The target was a bacterial ABM domain-containing protein: MYVVCVTVRVISEKVEPFLQATLENARQSRQEPGNVRFDVLQAEAEPSQFFLYEVYRVKEDFARHQQTPHYLHWRETVAPWMATPRQGVRHLSCFPDAAGWT

The starting antibody Fv, numbered sequentially along each chain, was: VH: QVQLVQSGAEVKKPGASVKVSCKGSGYTFTGVIIHWVRQAPGQRLEWIGEIYPNLRKPRYNQKFKGRVTLTVDISASTAYMELSSLRSEDTAVYYCARTWDYIDPDYIWGQGTLVTVSS VL: DVVMTQSPLSLPVTPGEPASISCRSSQSLLLENLIDFLNWYLQKPGQSPQLLIYGADVRESGVPDRFSGSGSGTDFTLKISRVEAEDVGVYYCMQYVQTPATFGQGTKVEIK

Backbone model:
């Protein structure tokens, strides 16, 4: 699997609209044939910090995700609300094996 | 079509300053990274610095050490690069470019601004 | 600063034939061993640079599939499987692992 771990810091007064926009992007992303997982996590001690755990079958599925209407809409909508540029790290899964991803 | 429009060519004498503008058409500059790059005749591209308007804290190539200032006027959707104490070696085409962040590759480049420094 | 070294600096090509450009960095571009922050640009005569490849091997939207990037760490390659006349210009690699971002010397591709 191809895993993208994204850290987002949001301007504090925009946390709730960021969350709602991101949940909509997550729901649409889960409909993409190549998406295996899209988890939206909020830091317990720091509500303005989010972690997006995204899993795709192959690298090319992540590239396709970034060209979808829902991603492009999300990117434009949330960009003014980000306190820092989005940080992301790409991974190849080592565990579980393919059958363990749902 | 082009989303970034830069100010026109400039001719300057050594020791002067130049301020190049970069205007985003139909676009807000909040939430994007604005980069500045130059290219002297026959030379490689050279990164000058970047600014993320939401942080208002630019990052600079140390080579330009105190001679460059990057600013943004958010209400005008315009970024500025000011280079002071000009030398003949500063003769170059100056580009602005925009990206969303460090993982989204959607680059848009300005058309370039020729700055000529001559006696 | 990270020094980027391209080879060759001049590459005359016959249309329809493959081309290959090498880029070497003075230190690893692999952040946390997972991402190579290495981009490839084409600058056509009289134009601004255009992004071709990012992350060492990901083709930018709208870039023809005859362009491909490969490599990791310090050694990277841009390949053009069949060169076309519109592919002429100067190709640059660039790193953005650390500040300042730095470019290679450029490889001038021209039709012979």
């Amino acid at each position: 699997m191809y895993v993208v771990c994204v850290t987002v810091r949001v301007i504090s007064e925009k946390v709730e609209p960021f969350l709602q926009a991101t949940l909509e992007n997550a729901r649409q992303s889960r409909q993409e044939p190549g998406n295996v997982r899209f988890d939206v996590l909020q830091a317990e001690a720091e509500p303005s910090q989010f972690f997006l755990y995204e899993v795709y079958r192959v690298k090319e599925d992540f590239a396709r995700h970034q060209q979808t209407p829902h991603y492009l809409h999300w990117r434009e909508t949330v960009a003014p609300w980000m306190a820092t540029p989005r940080q992301g790290v790409r991974h190849l899964s080592c565990f579980p094996d393919a059958a363990g991803w749902t | 079509q082009v989303q970034l429009v830069q100010s026109g060519a400039e001719v300057k004498k050594p020791g002067a300053s130049v301020k190049v503008s970069c205007k985003g058409s139909g676009y807000t500059f909040t939430g994007v990274i604005i980069h500045w790059v130059r290219q002297a005749p026959g030379q490689r591209l050279e990164w000058i610095g970047e600014i993320y308007p939401n942080l208002r804290k630019p990052r600079y190539n140390q080579k330009f050490k105190g001679r460059v200032t990057l600013t943004v006027d958010i209400s005008a959707s315009t970024a500025y690069m000011e280079l002071s104490s000009l030398r003949s070696e500063d003769t170059a085409v100056y580009y602005c470019a925009r990206t969303w962040d460090y993982i989204d590759p959607d680059y848009i480049w300005g058309q370039g601004t020729l700055v000529t420094v001559s006696s | 600063d990270v020094v980027m070294t391209q080879s060759p600096l001049s590459l005359p090509v016959t249309p329809g034939e493959p081309a290959s450009i090498s880029c070497r960095s003075s230190q690893s571009l692999l952040l946390e061993n997972l991402i190579d922050f290495l981009n490839w640009y084409l600058q056509k005569p009289g134009q601004s640079p255009q992004l071709l490849i990012y992350g060492a091997d990901v083709r930018e939207s709208g870039v023809p599939d005859r362009f491909s990037g490969s490599g990791s760490g310090t050694d990277f390659t841009l390949k053009i499987s069949r060169v076309e006349a519109e592919d002429v210009g100067v190709y640059y690699c660039m790193q953005y692992v650390q500040t300042p971002a730095t470019f290679g010397q450029g490889t001038k591709v021209e039709i012979k």

All structures and outcomes here were computed, and none was confirmed by experiment.

The first round put asparagine in place of heavy-chain Thr30, which grazed target Ala79 and Pro80, and isoleucine in place of heavy-chain Asp101, which lay against target Pro85 and salt-bridged Arg86. Computed binding went down sharply. No reliable pose emerged, but isoleucine cannot pair with arginine, so the lost charge was the likelier cause.

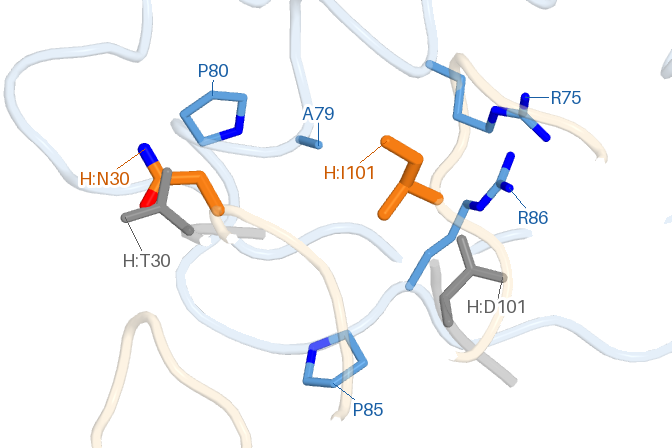
Heavy-chain Ile101 and Asn30 (orange, old side chains gray) are overlaid on the parent's pose near target Pro80, Pro85 and Arg86 (blue). Only one of the repeated predictions is pictured each time, with dashes for its possible hydrogen bonds; the text follows the consensus of the predictions, so the two can differ.

Round two tried valine in place of heavy-chain Tyr52, isoleucine in place of heavy-chain Trp100 and glutamine in place of light-chain Val58, which had no steady contact. The tyrosine had hydrogen-bonded to the target's Met82 backbone and covered Thr84 and Pro85; the tryptophan had rested on target Arg75, Glu76 and Ala79. The variant scored far below its parent, the starting design, and could not be placed confidently. Shrinking two aromatics probably removed too much packing surface.

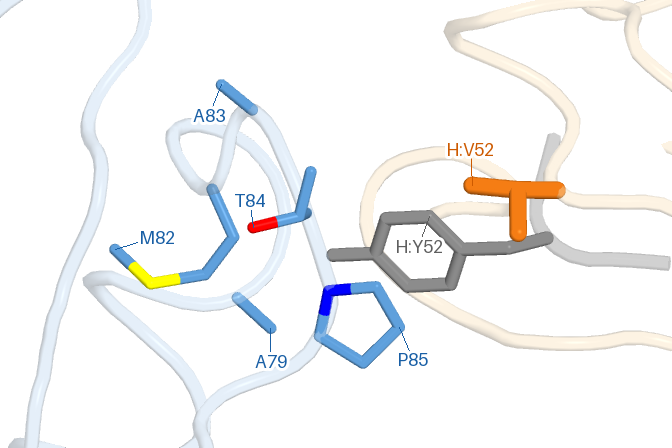
Valine replaces heavy-chain Tyr52 near target Met82, Thr84 and Pro85.

Next, the heavy chain received glutamate in place of Asp101, and tryptophan in place of both Ile103 and Asp106. The aspartates had paired with target Arg86 and Arg75 respectively, while the isoleucine touched target Arg86 and Gly88. Predicted affinity fell steeply, leaving no dependable pose. Two bulky rings may have crowded CDR-H3 while costing it a salt bridge.

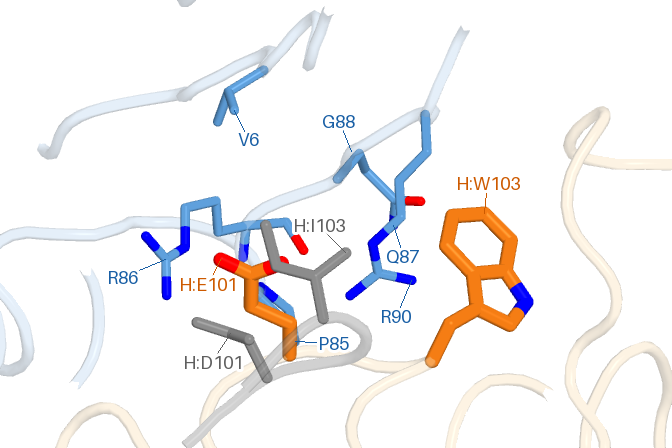
Heavy-chain Trp103 and Glu101 are overlaid on the parent's pose near target Arg86 and Gly88.

Round four put leucine, proline and phenylalanine in place of heavy-chain Gly31, Asp101 and Tyr102, and arginine in place of light-chain Ser61. On the target, the glycine had brushed Ala79 and Pro80, the aspartate paired with Arg86, the tyrosine leaned on Pro85, and the serine skimmed Gln67. The modelled interaction got much weaker. The pose was uncertain, though proline plausibly both broke the ion pair and constrained the loop.

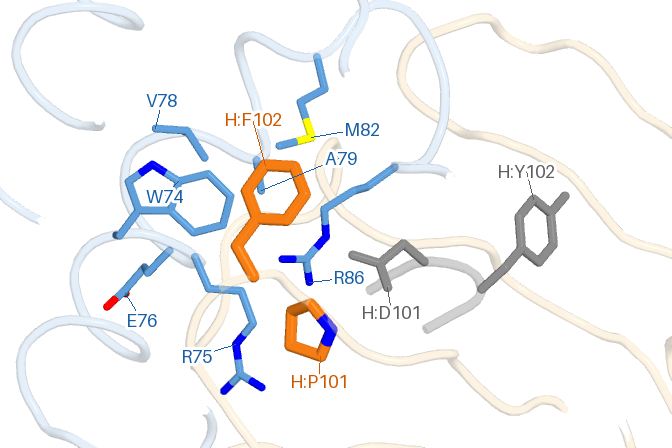
Heavy-chain Phe102 and Pro101 are overlaid on the parent's pose near target Arg75 and Arg86.

Round five brought asparagine in place of heavy-chain Leu55, tyrosine in place of heavy-chain Trp100 and glycine in place of light-chain Leu34. These had packed, respectively, against the target's Thr84, its Arg75 helix and its Val89. Predicted affinity rose, and this variant became the parent.

Heavy-chain Tyr100 still lay on target Arg75 and added a hydrogen bond to Glu76, which heavy-chain Thr28 now bonded too. Heavy-chain Asn55 reached the target's Ala83 backbone, and heavy-chain Tyr52 shifted its bond from target Met82 to Thr84. The glycine made no steady contact. Supplying polar partners to exposed polar groups probably helped, although no mutation was tested alone.

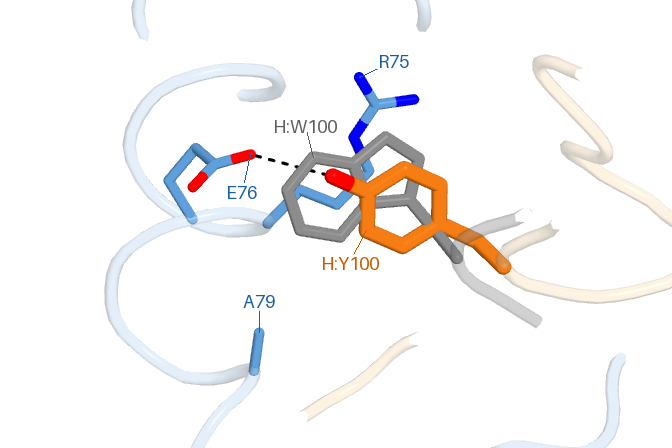
Tyrosine replaces heavy-chain Trp100 beside target Arg75, Glu76 and Ala79.

In round six, the heavy chain took valine in place of Tyr52 and tyrosines in place of Ile103, Asp104 and Asp106. The old tyrosine had covered target Thr84 and Pro85, and the isoleucine met target Gln66 and Gly88. Both aspartates had salt-bridged target Arg75, the first also engaging Tyr71 and Arg86. The result was expected to be a far weaker binder and had no trustworthy pose. Stripping two acids from an arginine-rich patch was a likely contributor.

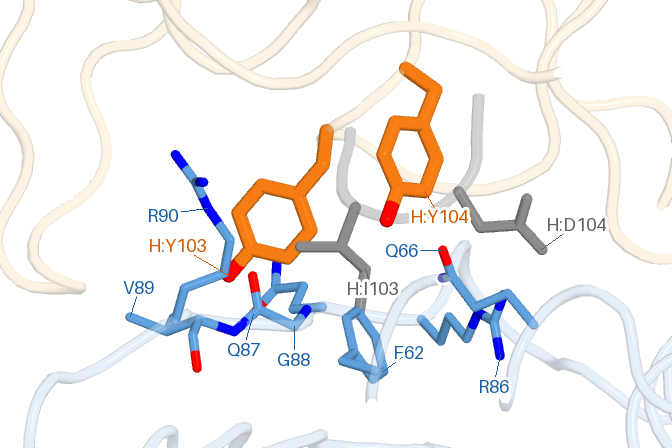
Heavy-chain Tyr104 and Tyr103 are overlaid on the parent's pose near target Phe62, Gln66 and Arg86.

Round seven put tryptophan in place of heavy-chain Thr30 and methionines in place of heavy-chain Gly31 and Ile33. These CDR-H1 residues had touched target Pro80, Ala79 (faintly) and Pro85. Computed binding went far down. Heavy-chain Met33 kept the proline contact, but the other two found no steady partner, and the heavy-chain Thr28 backbone lost its bond to target Glu76. The added bulk may have displaced the loop.

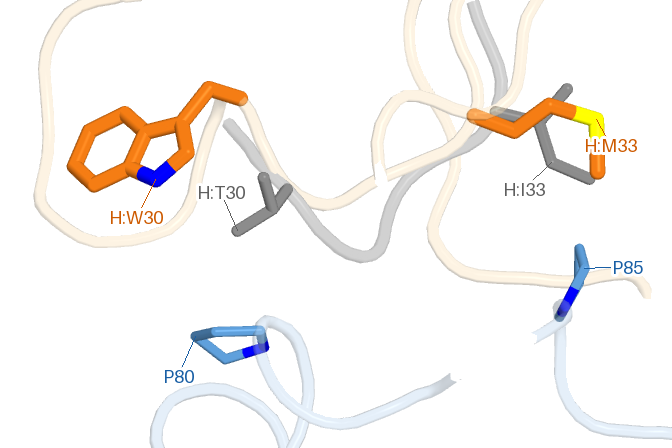
Heavy-chain Trp30 and Met33 are shown with target Pro80 and Pro85.

Round eight introduced aspartate in place of light-chain Leu30 and lysine in place of light-chain Asp36, neither of which steadily touched the target. This design scored above the parent and replaced it. The new residues made no steady contact either. Elsewhere, heavy-chain Ile103 gained packing on target Phe62, light-chain Val58 met target Arg90, and the light-chain Asp57 backbone bonded to target Lys59, while heavy-chain Tyr52 lost its hydrogen bond. The benefit was presumably indirect.

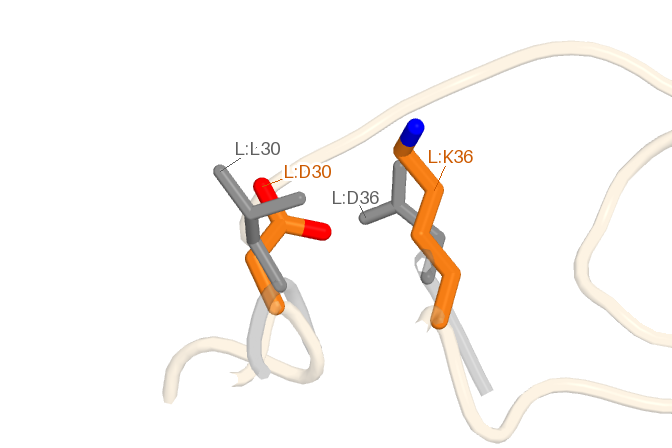
Aspartate and lysine replace light-chain Leu30 and Asp36, with no target residue near enough to draw.

Round nine combined lysine, threonine and glutamate in place of heavy-chain Thr30, Asn54 and Asp106 with leucine in place of light-chain Ile35. The asparagine had hydrogen-bonded to the target backbone at Ala79 and Met82; the others contacted target Pro80, Arg75 and Val89. The modelled interaction got weaker. Those three contacts survived, but heavy-chain Thr54 merely packed against target Ala83, and heavy-chain Asp104 lost its salt bridge to target Arg86. Threonine was perhaps too short to reproduce the backbone bonds.

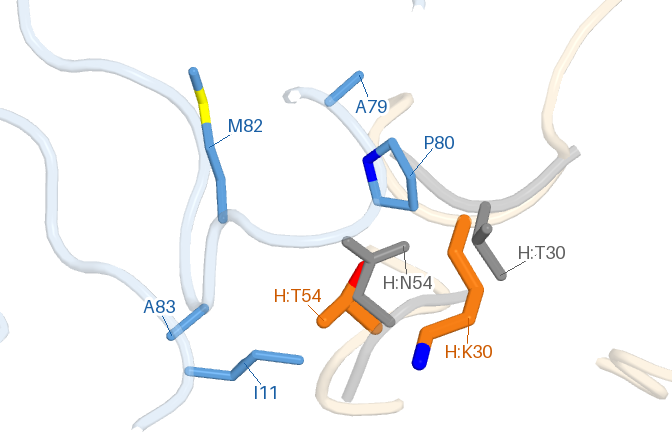
Heavy-chain Thr54 and Lys30 are shown with target Ala79, Pro80, Met82 and Ala83.

Round ten put leucine in place of the backbone-bonding heavy-chain Asn54, glutamate in place of heavy-chain Asp106, the partner of target Arg75, and tyrosine in place of light-chain Glu32, which had no steady partner. Predicted affinity fell a long way. The glutamate kept the salt bridge and the tyrosine stayed unengaged. Leucine touched target Ala83, but its side chain cannot hydrogen-bond, which may explain part of the loss; CDR-H1 also shed contacts with target Glu76 and Pro80.

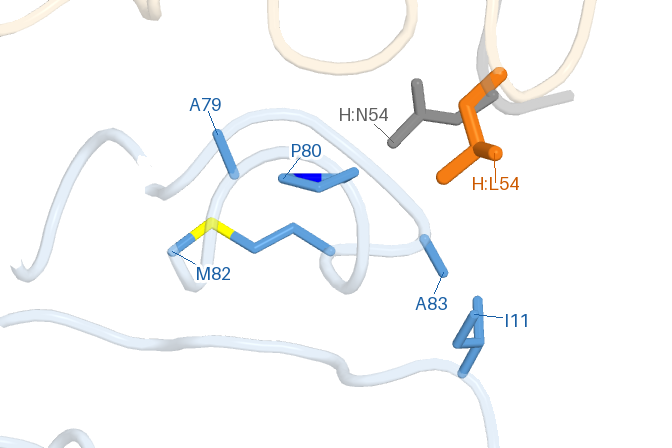
Leucine replaces heavy-chain Asn54 near target Ala79, Met82 and Ala83.

In round eleven came leucines in place of heavy-chain Ile33 and Ile103, asparagine in place of heavy-chain Tyr52, and threonine in place of light-chain Ile35, a neighbour of target Val89. Heavy-chain Ile33 and Tyr52 had shared target Pro85, while heavy-chain Ile103 sat among target Phe62, Arg86, Gly88 and Arg90. The variant scored below the parent. Heavy-chain Leu103 kept that packing and also reached target Val4, but heavy-chain Leu33 and Asn52 both disengaged. Uncovering the proline probably outweighed any gain.

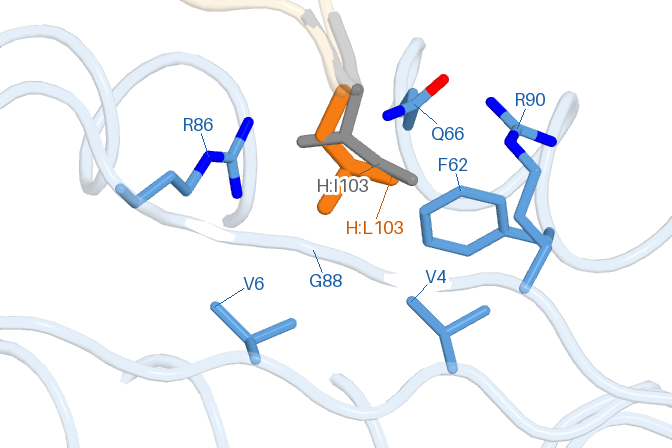
Leucine replaces heavy-chain Ile103 among target Val4, Phe62, Gln66 and Arg90.

Round twelve placed threonine, leucine, proline and leucine in place of heavy-chain Val32, Tyr52, Asn54 and Asn55. The valine had made no steady contact, whereas the CDR-H2 trio lined the target from Ala79 to Pro85. Computed binding went down markedly. None of the replacements held a contact, suggesting that this stretch depended on the aromatic ring and amide donors.

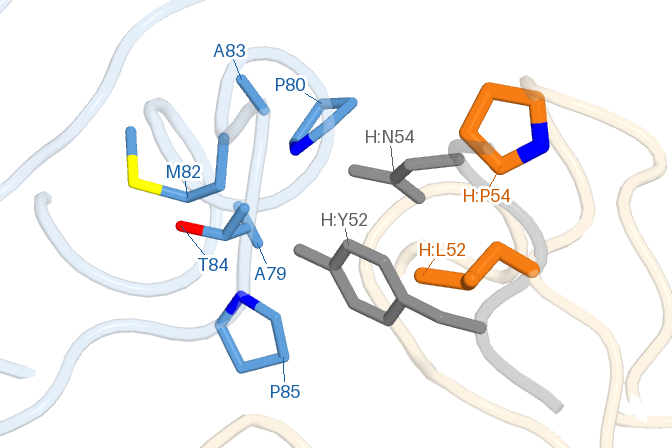
Heavy-chain Leu52 and Pro54 are shown with target Ala79, Met82, Thr84 and Pro85.

Round thirteen used isoleucine, arginine, lysine and tryptophan in place of heavy-chain Gly31, Tyr100, Asp101 and Asp104. On the target, the glycine had skimmed Ala79 and Pro80, the tyrosine bonded to Glu76, and the acids between them held Arg75 and Arg86. A much weaker binder was predicted, with no credible pose. Removing two negative charges and adding two positive ones opposite arginines probably caused repulsion.

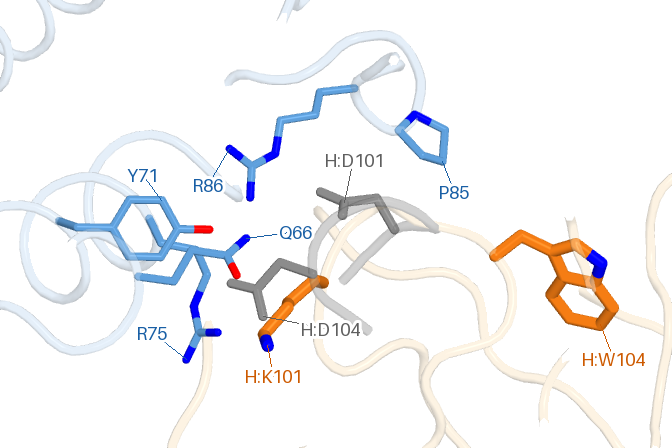
Heavy-chain Lys101 and Trp104 are overlaid on the parent's pose near target Tyr71, Arg75 and Arg86.

Round fourteen tested phenylalanine and glutamate in place of heavy-chain Tyr52 and Asp106, and proline in place of light-chain Asp57. The tyrosine had covered target Thr84 and Pro85, and the acids paired with target Arg75 and Lys59. Predicted affinity fell. Phenylalanine preserved the packing and glutamate the ion pair, but proline only rested on target Lys59, forfeiting a salt bridge and hydrogen bond that plausibly mattered. As in both earlier variants with this glutamate, heavy-chain Asp104 lost its bridge to target Arg86.

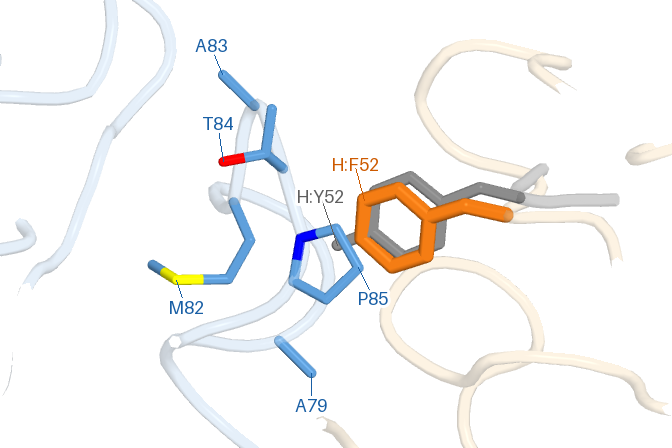
Phenylalanine replaces heavy-chain Tyr52 beside target Met82, Thr84 and Pro85.

Round fifteen put methionine and phenylalanine in place of heavy-chain Gly31 and Asn55, and threonine in place of light-chain Ile35. The first two had only grazed the target, around Pro80 and Ala83, while the isoleucine packed against target Val89. The design scored far below the parent and yielded no reliable pose. Such modest contacts did not explain the drop, though the larger side chains may have lacked room.

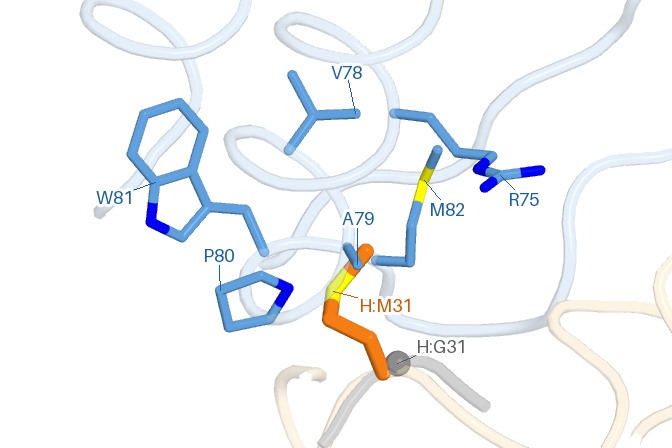
Heavy-chain Met31 is overlaid on the parent's pose near target Ala79 and Pro80.

Round sixteen brought methionine in place of heavy-chain Tyr107, with tyrosine, aspartate and valine in place of light-chain Glu32, Lys36 and Thr99. None had steadily touched the target, and the aspartate restored the starting residue. The modelled interaction got stronger, and all four mutations were carried forward.

Of these, only light-chain Tyr32 made contact, lying on Val89 and His91 of a target strand, while light-chain Ile35 left target Val89 and light-chain hydrogen bonds to target Lys59 and Arg90 disappeared. The ring may have covered the strand better. However, the same tyrosine had found no partner in round ten, so its role appeared to depend on the accompanying mutations.

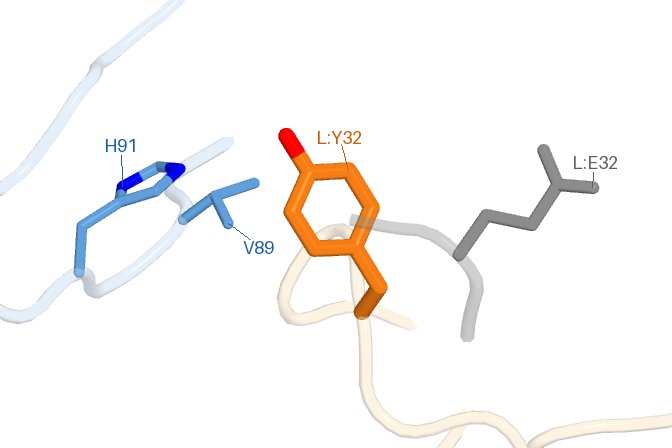
Tyrosine replaces light-chain Glu32 beside target Val89 and His91, with the old binder overlaid on the new pose.

Round seventeen tried tryptophan in place of heavy-chain Asn54, still bonded to the target's Ala79 and Met82 backbone, and leucine in place of light-chain Ile35, which brushed target Gln87. Computed binding went down. The leucine lost touch, while the tryptophan packed against target Ile11 and Pro80 and bonded to the latter's backbone. Heavy-chain Thr28, Thr30 and Asn55 all lost contacts, so the indole probably fitted at its neighbours' expense.

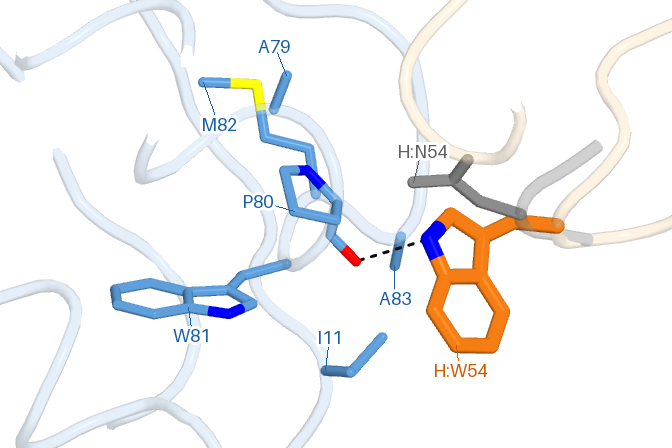
Tryptophan replaces heavy-chain Asn54 near target Ile11, Pro80 and Met82.

The best design came from round sixteen and was expected to be a far stronger binder than the start. It differed by heavy-chain Asn55, Tyr100 and Met107, and light-chain Asp30, Tyr32, Gly34 and Val99.

Its sequence was: VH: QVQLVQSGAEVKKPGASVKVSCKGSGYTFTGVIIHWVRQAPGQRLEWIGEIYPNNRKPRYNQKFKGRVTLTVDISASTAYMELSSLRSEDTAVYYCARTYDYIDPDMIWGQGTLVTVSS VL: DVVMTQSPLSLPVTPGEPASISCRSSQSLDLYNGIDFLNWYLQKPGQSPQLLIYGADVRESGVPDRFSGSGSGTDFTLKISRVEAEDVGVYYCMQYVQVPATFGQGTKVEIK

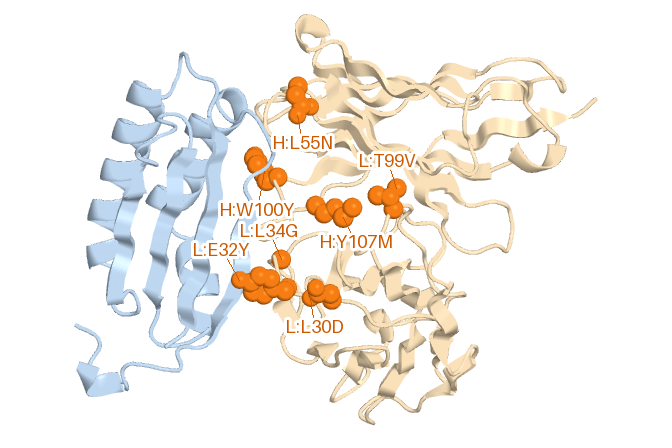
The final complex shows the target in pale blue, the binder in pale orange and side chains changed from the start as orange spheres.

Overall, the predictions favored an acidic CDR-H3: heavy-chain Asp101 facing target Arg86, and heavy-chain Asp104 and Asp106 facing target Arg75. Beside them, heavy-chain Tyr100 supplied a ring and a hydrogen bond to the target's Arg75 and Glu76, and an aliphatic residue at heavy-chain 103 suited target Phe62 and Gly88. Along the target's Ala79 to Pro85 stretch, they favored heavy-chain Ile33 and an aromatic at heavy-chain 52 for packing, with heavy-chain Asn54 and Asn55 bonding to exposed backbone. Light-chain Asp57 against target Lys59 and light-chain Tyr32 over target Val89 and His91 completed the site.

The predictions disfavored removing the CDR-H3 acids, enlarging heavy-chain Thr30 or Gly31, and replacing heavy-chain Asn54 or the ring at heavy-chain 52. Because mutations always came in groups, each of these preferences remained an inference.